The binder covers a sheet of β-strands on its target, a bacterial pyridoxamine 5'-phosphate oxidase N-terminal domain-containing protein, along with neighboring loops and a helix. This surface mixes exposed aromatic and aliphatic side chains with several positive charges.

Target sequence: MVSISAPVQTLLGTDAVAHCWTMNKNGTPQVSVVWVIAQGDEILFGTDAHSQKALNLRRDPKVVLSIKDTERNERGYQRHLVIRGTARIEVGPDPALMDQLARKYTGLTHHPLALRDSPTCAVVRVTIDRISGVGPWIDEIDLTESLERVPQLS

The binder is a 94-residue helical miniprotein that lays its second helix across the sheet, with its first helix alongside.

Starting binder sequence: DEDEEERELIEKLLRVIFKKNPDLTPFEISEIIYHLEIIFAWAERKGSSPSSAANMIMKALGDEDGLPYEDIIRLLQKVLEKIADDDDDFWRRQ

Predicted structure:
Amino acid sequence: MVSISAPVQTLLGTDAVAHCWTMNKNGTPQVSVVWVIAQGDEILFGTDAHSQKALNLRRDPKVVLSIKDTERNERGYQRHLVIRGTARIEVGPDPALMDQLARKYTGLTHHPLALRDSPTCAVVRVTIDRISGVGPWIDEIDLTESLERVPQLS
Amino acid sequence: DEDEEERELIEKLLRVIFKKNPDLTPFEISEIIYHLEIIFAWAERKGSSPSSAANMIMKALGDEDGLPYEDIIRLLQKVLEKIADDDDDFWRRQ
């Protein structure tokens, strides 16, 4: 189990959307946009229990979340975070979480009511198996730094 | 370990790509890295090795020099479709 570092917490606290990659029966990825929030060392998003992503995750809990930063760094690189995770789903209304997500992404005081209070609302909780990407996500230089060292030396 | 092997393979792939197109901007390099990381992440989820994913990418890139950025992205997207097996039109259907 991988903990969420401070830089990852910061990115997850922005309004950057996540792409959620789940496995269809035939092995192809299903990709959808989700709103995410960190809670402890888990990443949470809401969906409908009957959505394709929820059906996929019940069958195969392996998930990839990818998040592009909304800004470029000082050298012009766009940071991104790639999370390989394992999902579990809890069905039932969660108005507090849905309102928190709505405030974060839209600035509105609460989430649209249809999902917020729905008995088919599902909270997906993602535990982190591995983190990668361009940015300060782990205690290693990232790939852009490695690439620039070689051109600078030549 | 597999994490270190994957990183080394991605670094080697990036050097090959940069040699084929040394004019890539930082934004374009960021997009290429993103696609490479998704390819390796998805390959792992399907049970493929990092070296298998790297070989597919190298084969797709071929021997040609002077690849425009858009062609590099298209080739990487085709690799992801091949890993997905049965859906050549995955990106168009999503």

Every structure and effect described here comes from computational prediction, and none from measurement. Each mutant changes the binder and is compared with the baseline, the best design so far.

## Mutant 1: R45Y

Binder Arg45, in helix 2, rests on target Lys62 and Val64, hydrogen-bonds to the Gly85 backbone and pairs with Asp129. For the R45Y variant, the predicted binding affinity improves. Tyrosine gives up the salt bridge but keeps the other contacts, adding packing against target Val63 and Arg84 and a hydrogen bond to the Val63 backbone. A large, uncharged side chain probably suits this patch better. R45Y enters the baseline.

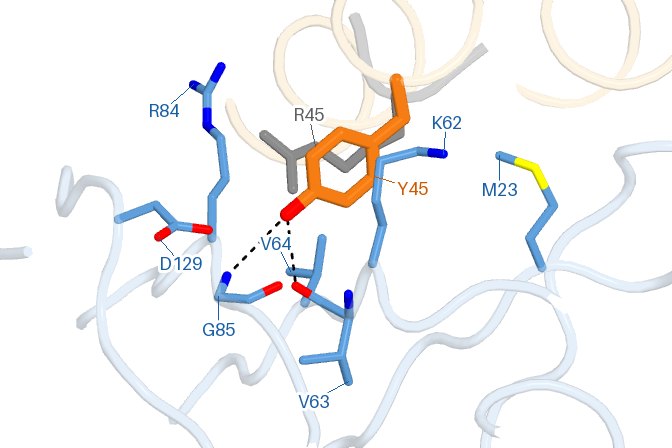
R45Y near target Lys62, Val63, Val64, Arg84, Gly85 and Asp129, with the old side chain gray, the new one orange and target residues blue. In every panel, a dashed line is a polar contact in that particular model; some don't hold up in repeat predictions, and the text doesn't count them.

## Mutant 2: E6W/L80F

Binder Glu6, in helix 1, forms salt bridges with target Arg84 and Arg130, while Leu80 in helix 4 grazes target Trp21 and Pro29. In the prediction, E6W/L80F seems to hurt binding badly. Phenylalanine settles against Trp21, but the new tryptophan only brushes Arg130. Losing both salt bridges is a plausible cause, though either mutation could contribute.

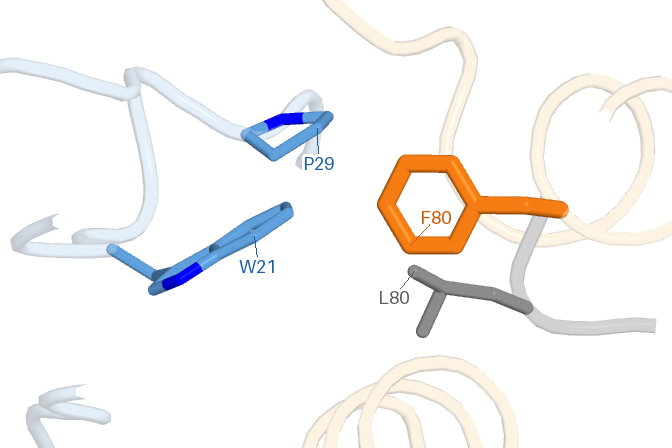
L80F beside target Trp21 and Pro29.

## Mutant 3: E11D/Y34R

Binder Glu11 touches target Ile141; binder Tyr34 hydrogen-bonds to target Ser66 and lies against Lys68 and His80. When E11D/Y34R is applied, modelled contact with the target should weaken sharply. Aspartate bonds to target Ser146, and arginine keeps the Ser66 bond but brings a positive charge close to Lys68. Repulsion and the missing ring may explain the result, though Y34R is not tested alone.

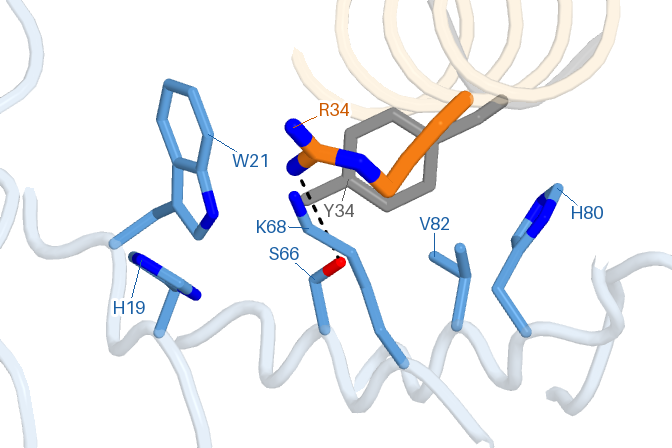
Y34R among target Ser66, Lys68 and His80.

## Mutant 4: W42V

Binder Trp42 spans target Trp21, Thr22, Met23, Pro29 and Val64, and hydrogen-bonds to the Gly27 backbone. Against the target, the W42V variant is predicted to perform far worse than the baseline. Valine reaches only Pro29. It is apparently too small to cover this largely nonpolar patch, and its side chain cannot donate a hydrogen bond.

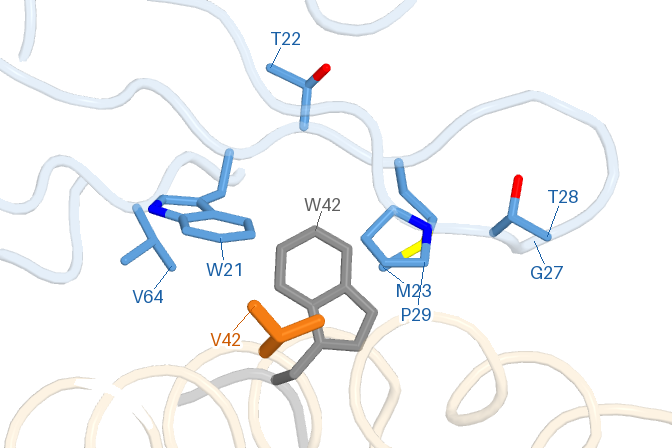
W42V with target Trp21, Met23, Gly27, Pro29 and Val64.

## Mutant 5: D85T

Binder Asp85, in helix 4, has no consistent partner on the target. By computation, D85T likely favors complex formation. Threonine just skims target Asn26 and Thr28, while some helix 1 contacts shift, with binder Glu11 bonding to target Ser146. These small changes do not clearly explain the gain. D85T joins the baseline.

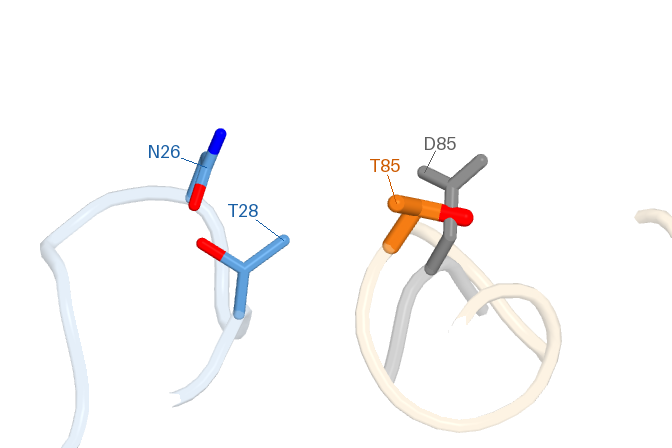
D85T near target Asn26 and Thr28.

## Mutant 6: D3E

Binder Asp3, early in helix 1, forms a salt bridge with target Arg130. For the D3E variant, the computed binding affinity holds steady. Glutamate makes the same bridge, suggesting that either length of acidic side chain will serve. The baseline keeps Asp3.

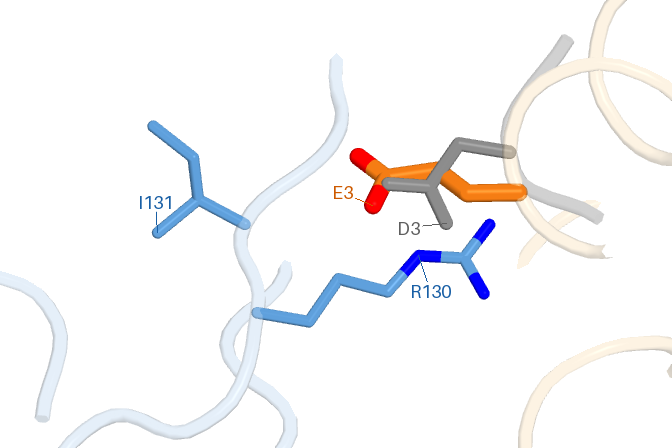
D3E beside target Arg130 and Ile131.

## Mutant 7: I10L/F27Y

Binder Ile10 leans on target Leu143, and binder Phe27 on target Gln78. I10L/F27Y seems not to matter for predicted binding. Both replacements keep those partners, presumably because one remains aliphatic and the other aromatic. Neither is carried forward.

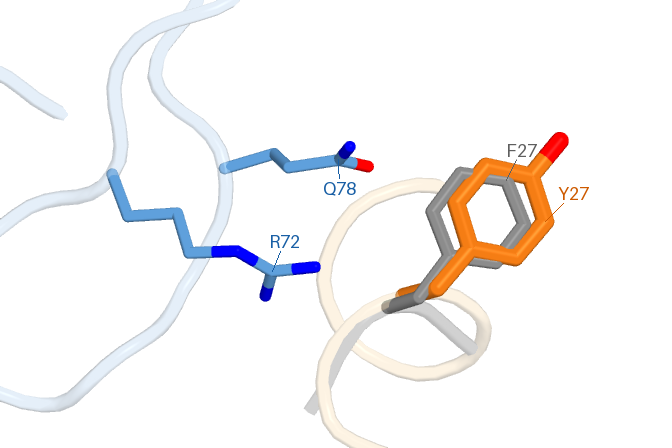
F27Y near target Arg72 and Gln78.

## Mutant 8: A41L

Binder Ala41, in helix 2, sits against target Arg84. With A41L applied, contact with the target is expected to weaken greatly. Leucine also reaches target Val64, but binder Trp42 loses that residue, and binder Tyr45 loses its packing and hydrogen bond with target Val63. The extra bulk appears to displace its aromatic neighbors.

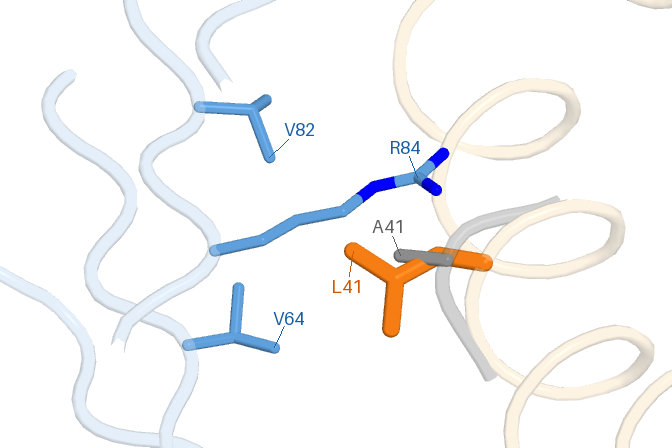
A41L facing target Val64, Val82 and Arg84.

## Mutant 9: E31F

Binder Glu31, also in helix 2, pairs with target Lys68. The E31F variant is predicted to perform worse than the baseline. Phenylalanine lies against the lysine, while binder Tyr34 loses its own contact there. Nonpolar packing probably cannot make up for the lost salt bridge.

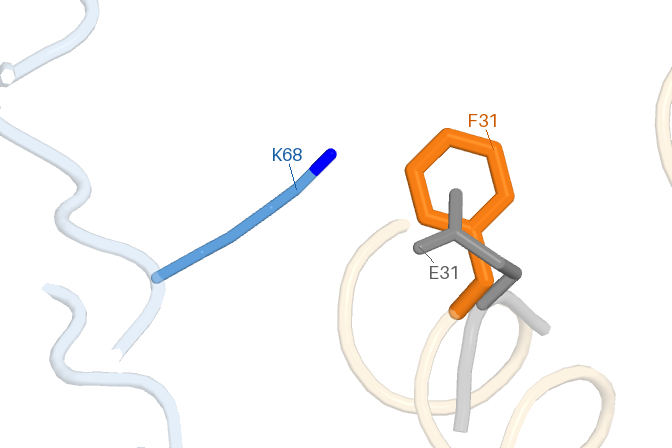
E31F beside target Lys68.

## Mutant 10: Y45M/K82A

Binder Tyr45 covers target Lys62, Val63, Val64 and Arg84 and bonds to the target backbone; binder Lys82 makes no lasting contact. Y45M/K82A likely leaves modelled complex formation unaffected. Methionine rests on target Met23 and Lys62 without those hydrogen bonds, and alanine stays off the target. This suggests that uncharged bulk at position 45 matters more than the bonds. The baseline is unchanged.

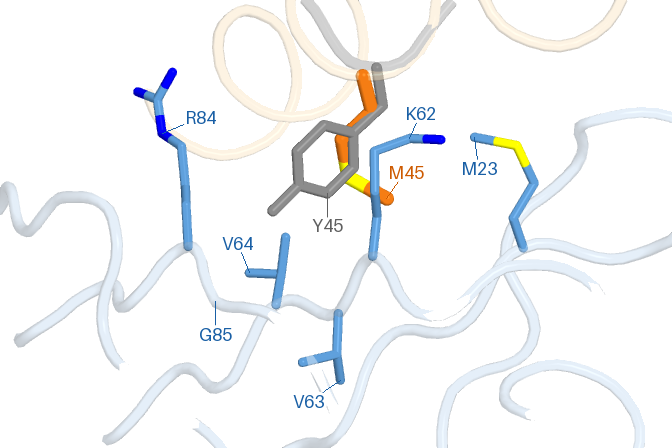
Y45M with target Met23, Lys62, Val63, Val64 and Arg84.

## Mutant 11: S30Y

Binder Ser30 tucks against target Gln78 and hydrogen-bonds to its backbone. For the S30Y variant, the predicted binding affinity declines steeply. Tyrosine touches target Tyr77, Gln78, Arg79 and Val134, but the hydrogen bond disappears, and binder Arg7 and Ile10 come off target Leu143. The ring may wedge apart surfaces that serine allows to meet.

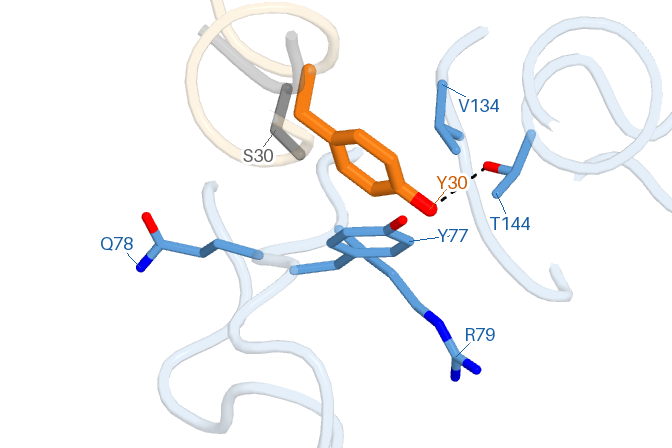
S30Y among target Tyr77, Gln78, Arg79 and Val134.

## Mutant 12: E11K/E37H

Binder Glu11 touches target Leu143 and bonds to Ser146. Binder Glu37 touches target Ser132 and bonds to His80 and the Gly133 backbone. In the model, E11K/E37H seems to help binding. Lysine keeps its packing without the hydrogen bond; histidine keeps the His80 bond and lies over target Val82, Ser132 and Gly133. A ring may tolerate burial here better than a carboxylate, but the two effects cannot be separated. Both mutations join the baseline.

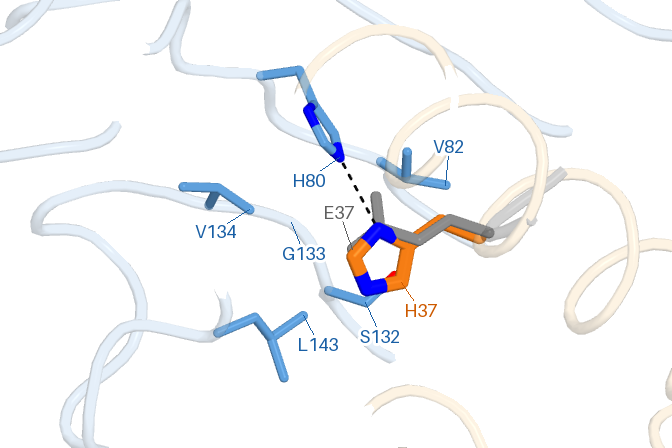
E37H with target His80, Val82, Ser132 and Gly133.

## Mutant 13: P26K

Binder Pro26, early in helix 2, meets the target loop at Gly76 and Tyr77. When P26K is applied, predicted contact with the target should persist about unchanged. Lysine keeps both partners and bonds to the backbone of target Arg75, a gain perhaps offset by its flexibility. The baseline retains proline.

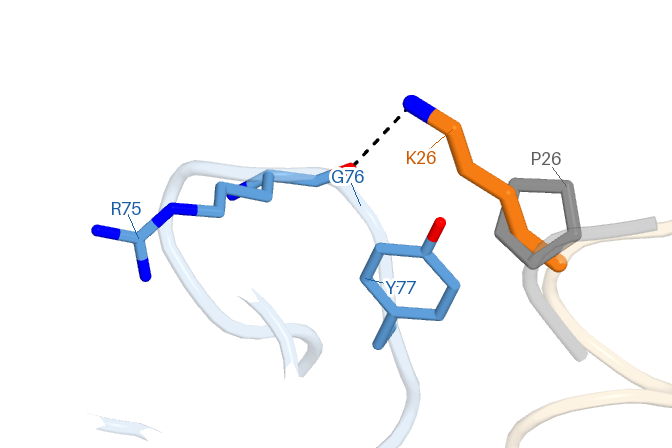
P26K beside target Arg75, Gly76 and Tyr77.

## Mutant 14: R7K/F18L

In binder helix 1, Arg7 forms a salt bridge with target Glu140, and Phe18 rests on target Leu147. The R7K/F18L variant is computed to perform on par with the baseline. Lysine loses the bridge and only grazes target Asp139 and Leu143, while leucine still meets Leu147. That bridge therefore looks dispensable. Neither mutation is kept.

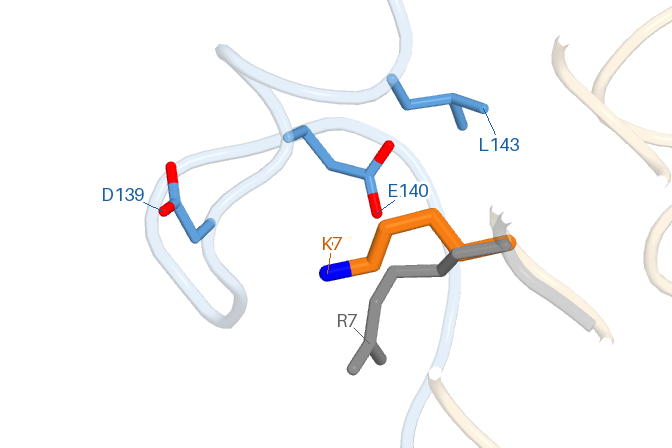
R7K near target Asp139, Glu140 and Leu143.

## Mutant 15: P26K/Y45M

Binder Pro26 contacts target Gly76 and Tyr77, and binder Tyr45 the strands around target Val63 and Arg84. P26K/Y45M likely has little effect on predicted complex formation. Lysine again bonds to the target Arg75 backbone, and methionine again finds target Met23 and Lys62. Both ends of helix 2 appear to allow alternatives, and the baseline stands.

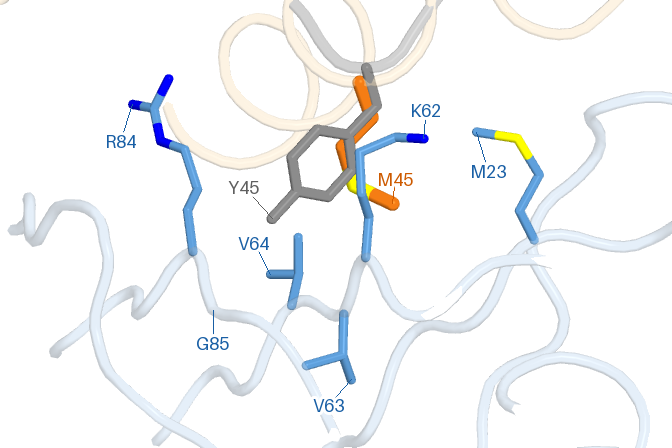
Y45M near target Met23, Lys62, Val63 and Gly85.

## Mutant 16: F18L

Binder Phe18, which lies on target Leu147, now changes alone. For the F18L variant, the expected binding affinity holds steady. Leucine hardly reaches Leu147 this time, implying that this contact contributes little. Phenylalanine stays.

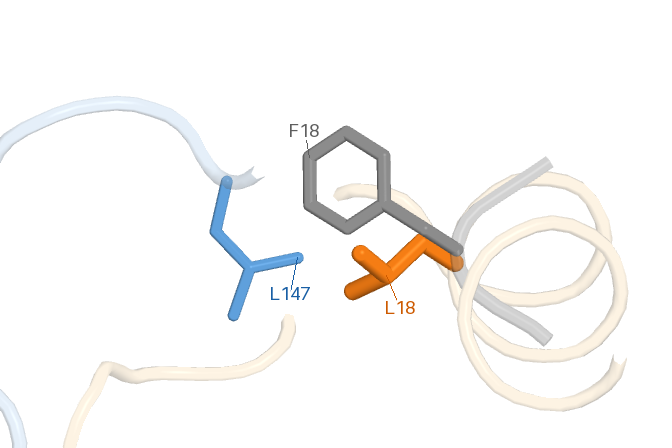
F18L beside target Leu147.

## Mutant 17: L14V/L80V

Binder Leu14 lightly touches target Leu143 and Leu147, as binder Leu80 does target Trp21 and Pro29. As modelled, L14V/L80V seems to hurt binding severely. The valines sit against Leu147 and Pro29 respectively, so their contacts do not explain the drop. Valine is shorter and less suited to helices than leucine, and either mutation might disturb the binder's own structure.

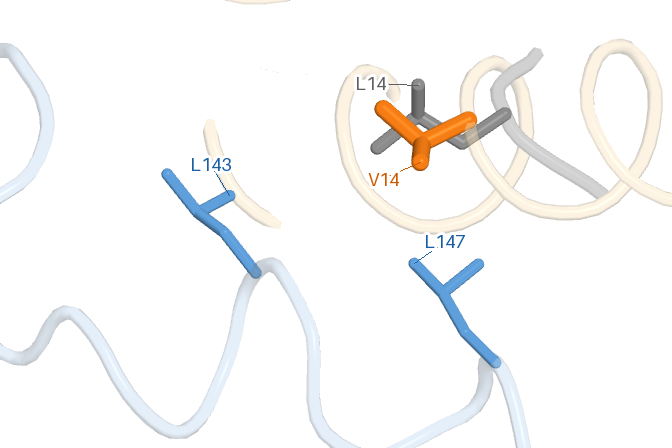
L14V near target Leu143 and Leu147.

## Mutant 18: I38V/Y45M

Binder Ile38 bridges target Trp21 and Val82, while binder Tyr45 covers the patch around target Val63. With I38V/Y45M applied, contact with the target is predicted to weaken. Valine keeps Trp21 but loses Val82, and methionine touches target Thr22, Met23, Lys62 and Val63. Since Y45M is tolerated in two other pairings, shortening residue 38 is the likelier cause.

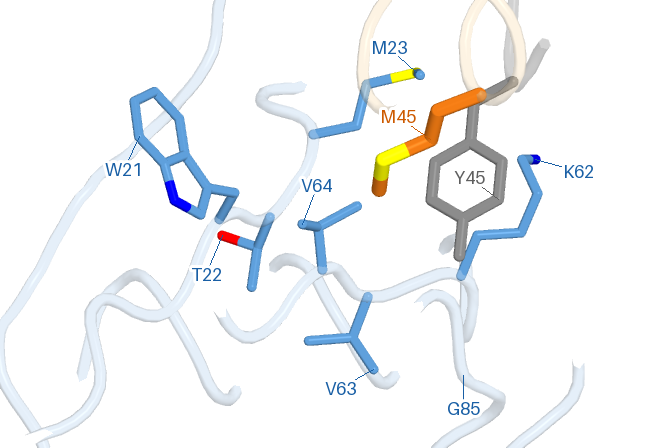
Y45M with target Thr22, Met23, Lys62 and Val63.

## The final design and what the target favors

The best design carries E11K/E37H/R45Y/D85T. It is predicted to bind far better than the starting design, and its interface is modelled with confidence.

Final binder sequence: DEDEEERELIKKLLRVIFKKNPDLTPFEISEIIYHLHIIFAWAEYKGSSPSSAANMIMKALGDEDGLPYEDIIRLLQKVLEKIATDDDDFWRRQ

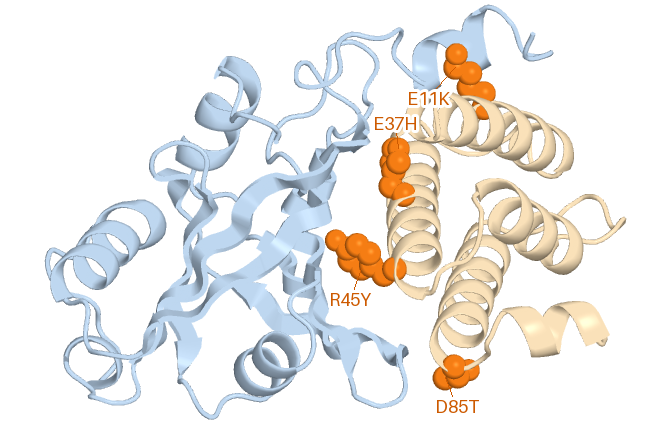
The final complex, with the target pale blue, the binder pale orange and the mutated side chains as orange spheres.

The predictions favor an interface carried by binder helix 2. It wants tryptophan at 42 over target Trp21 and Pro29, isoleucine at 38 reaching target Val82, and a large uncharged residue, tyrosine or methionine, at 45. Small side chains belong at 30 and 41, where the surfaces approach closely, and an acid at 31 opposite target Lys68. Evidence from paired mutations also supports binder Tyr34, His37 together with Lys11, and Glu6 facing target Arg84 and Arg130. Binder positions 3, 7, 10, 18, 26 and 27 tolerate the replacements tried.

The predictions argue against adding bulk at 30 or 41, shrinking 42 or removing the charge at 31. Less certainly, they also disfavor a positive charge at 34, a shorter side chain at 38, and exchanging the leucines at 14 and 80 together for valines.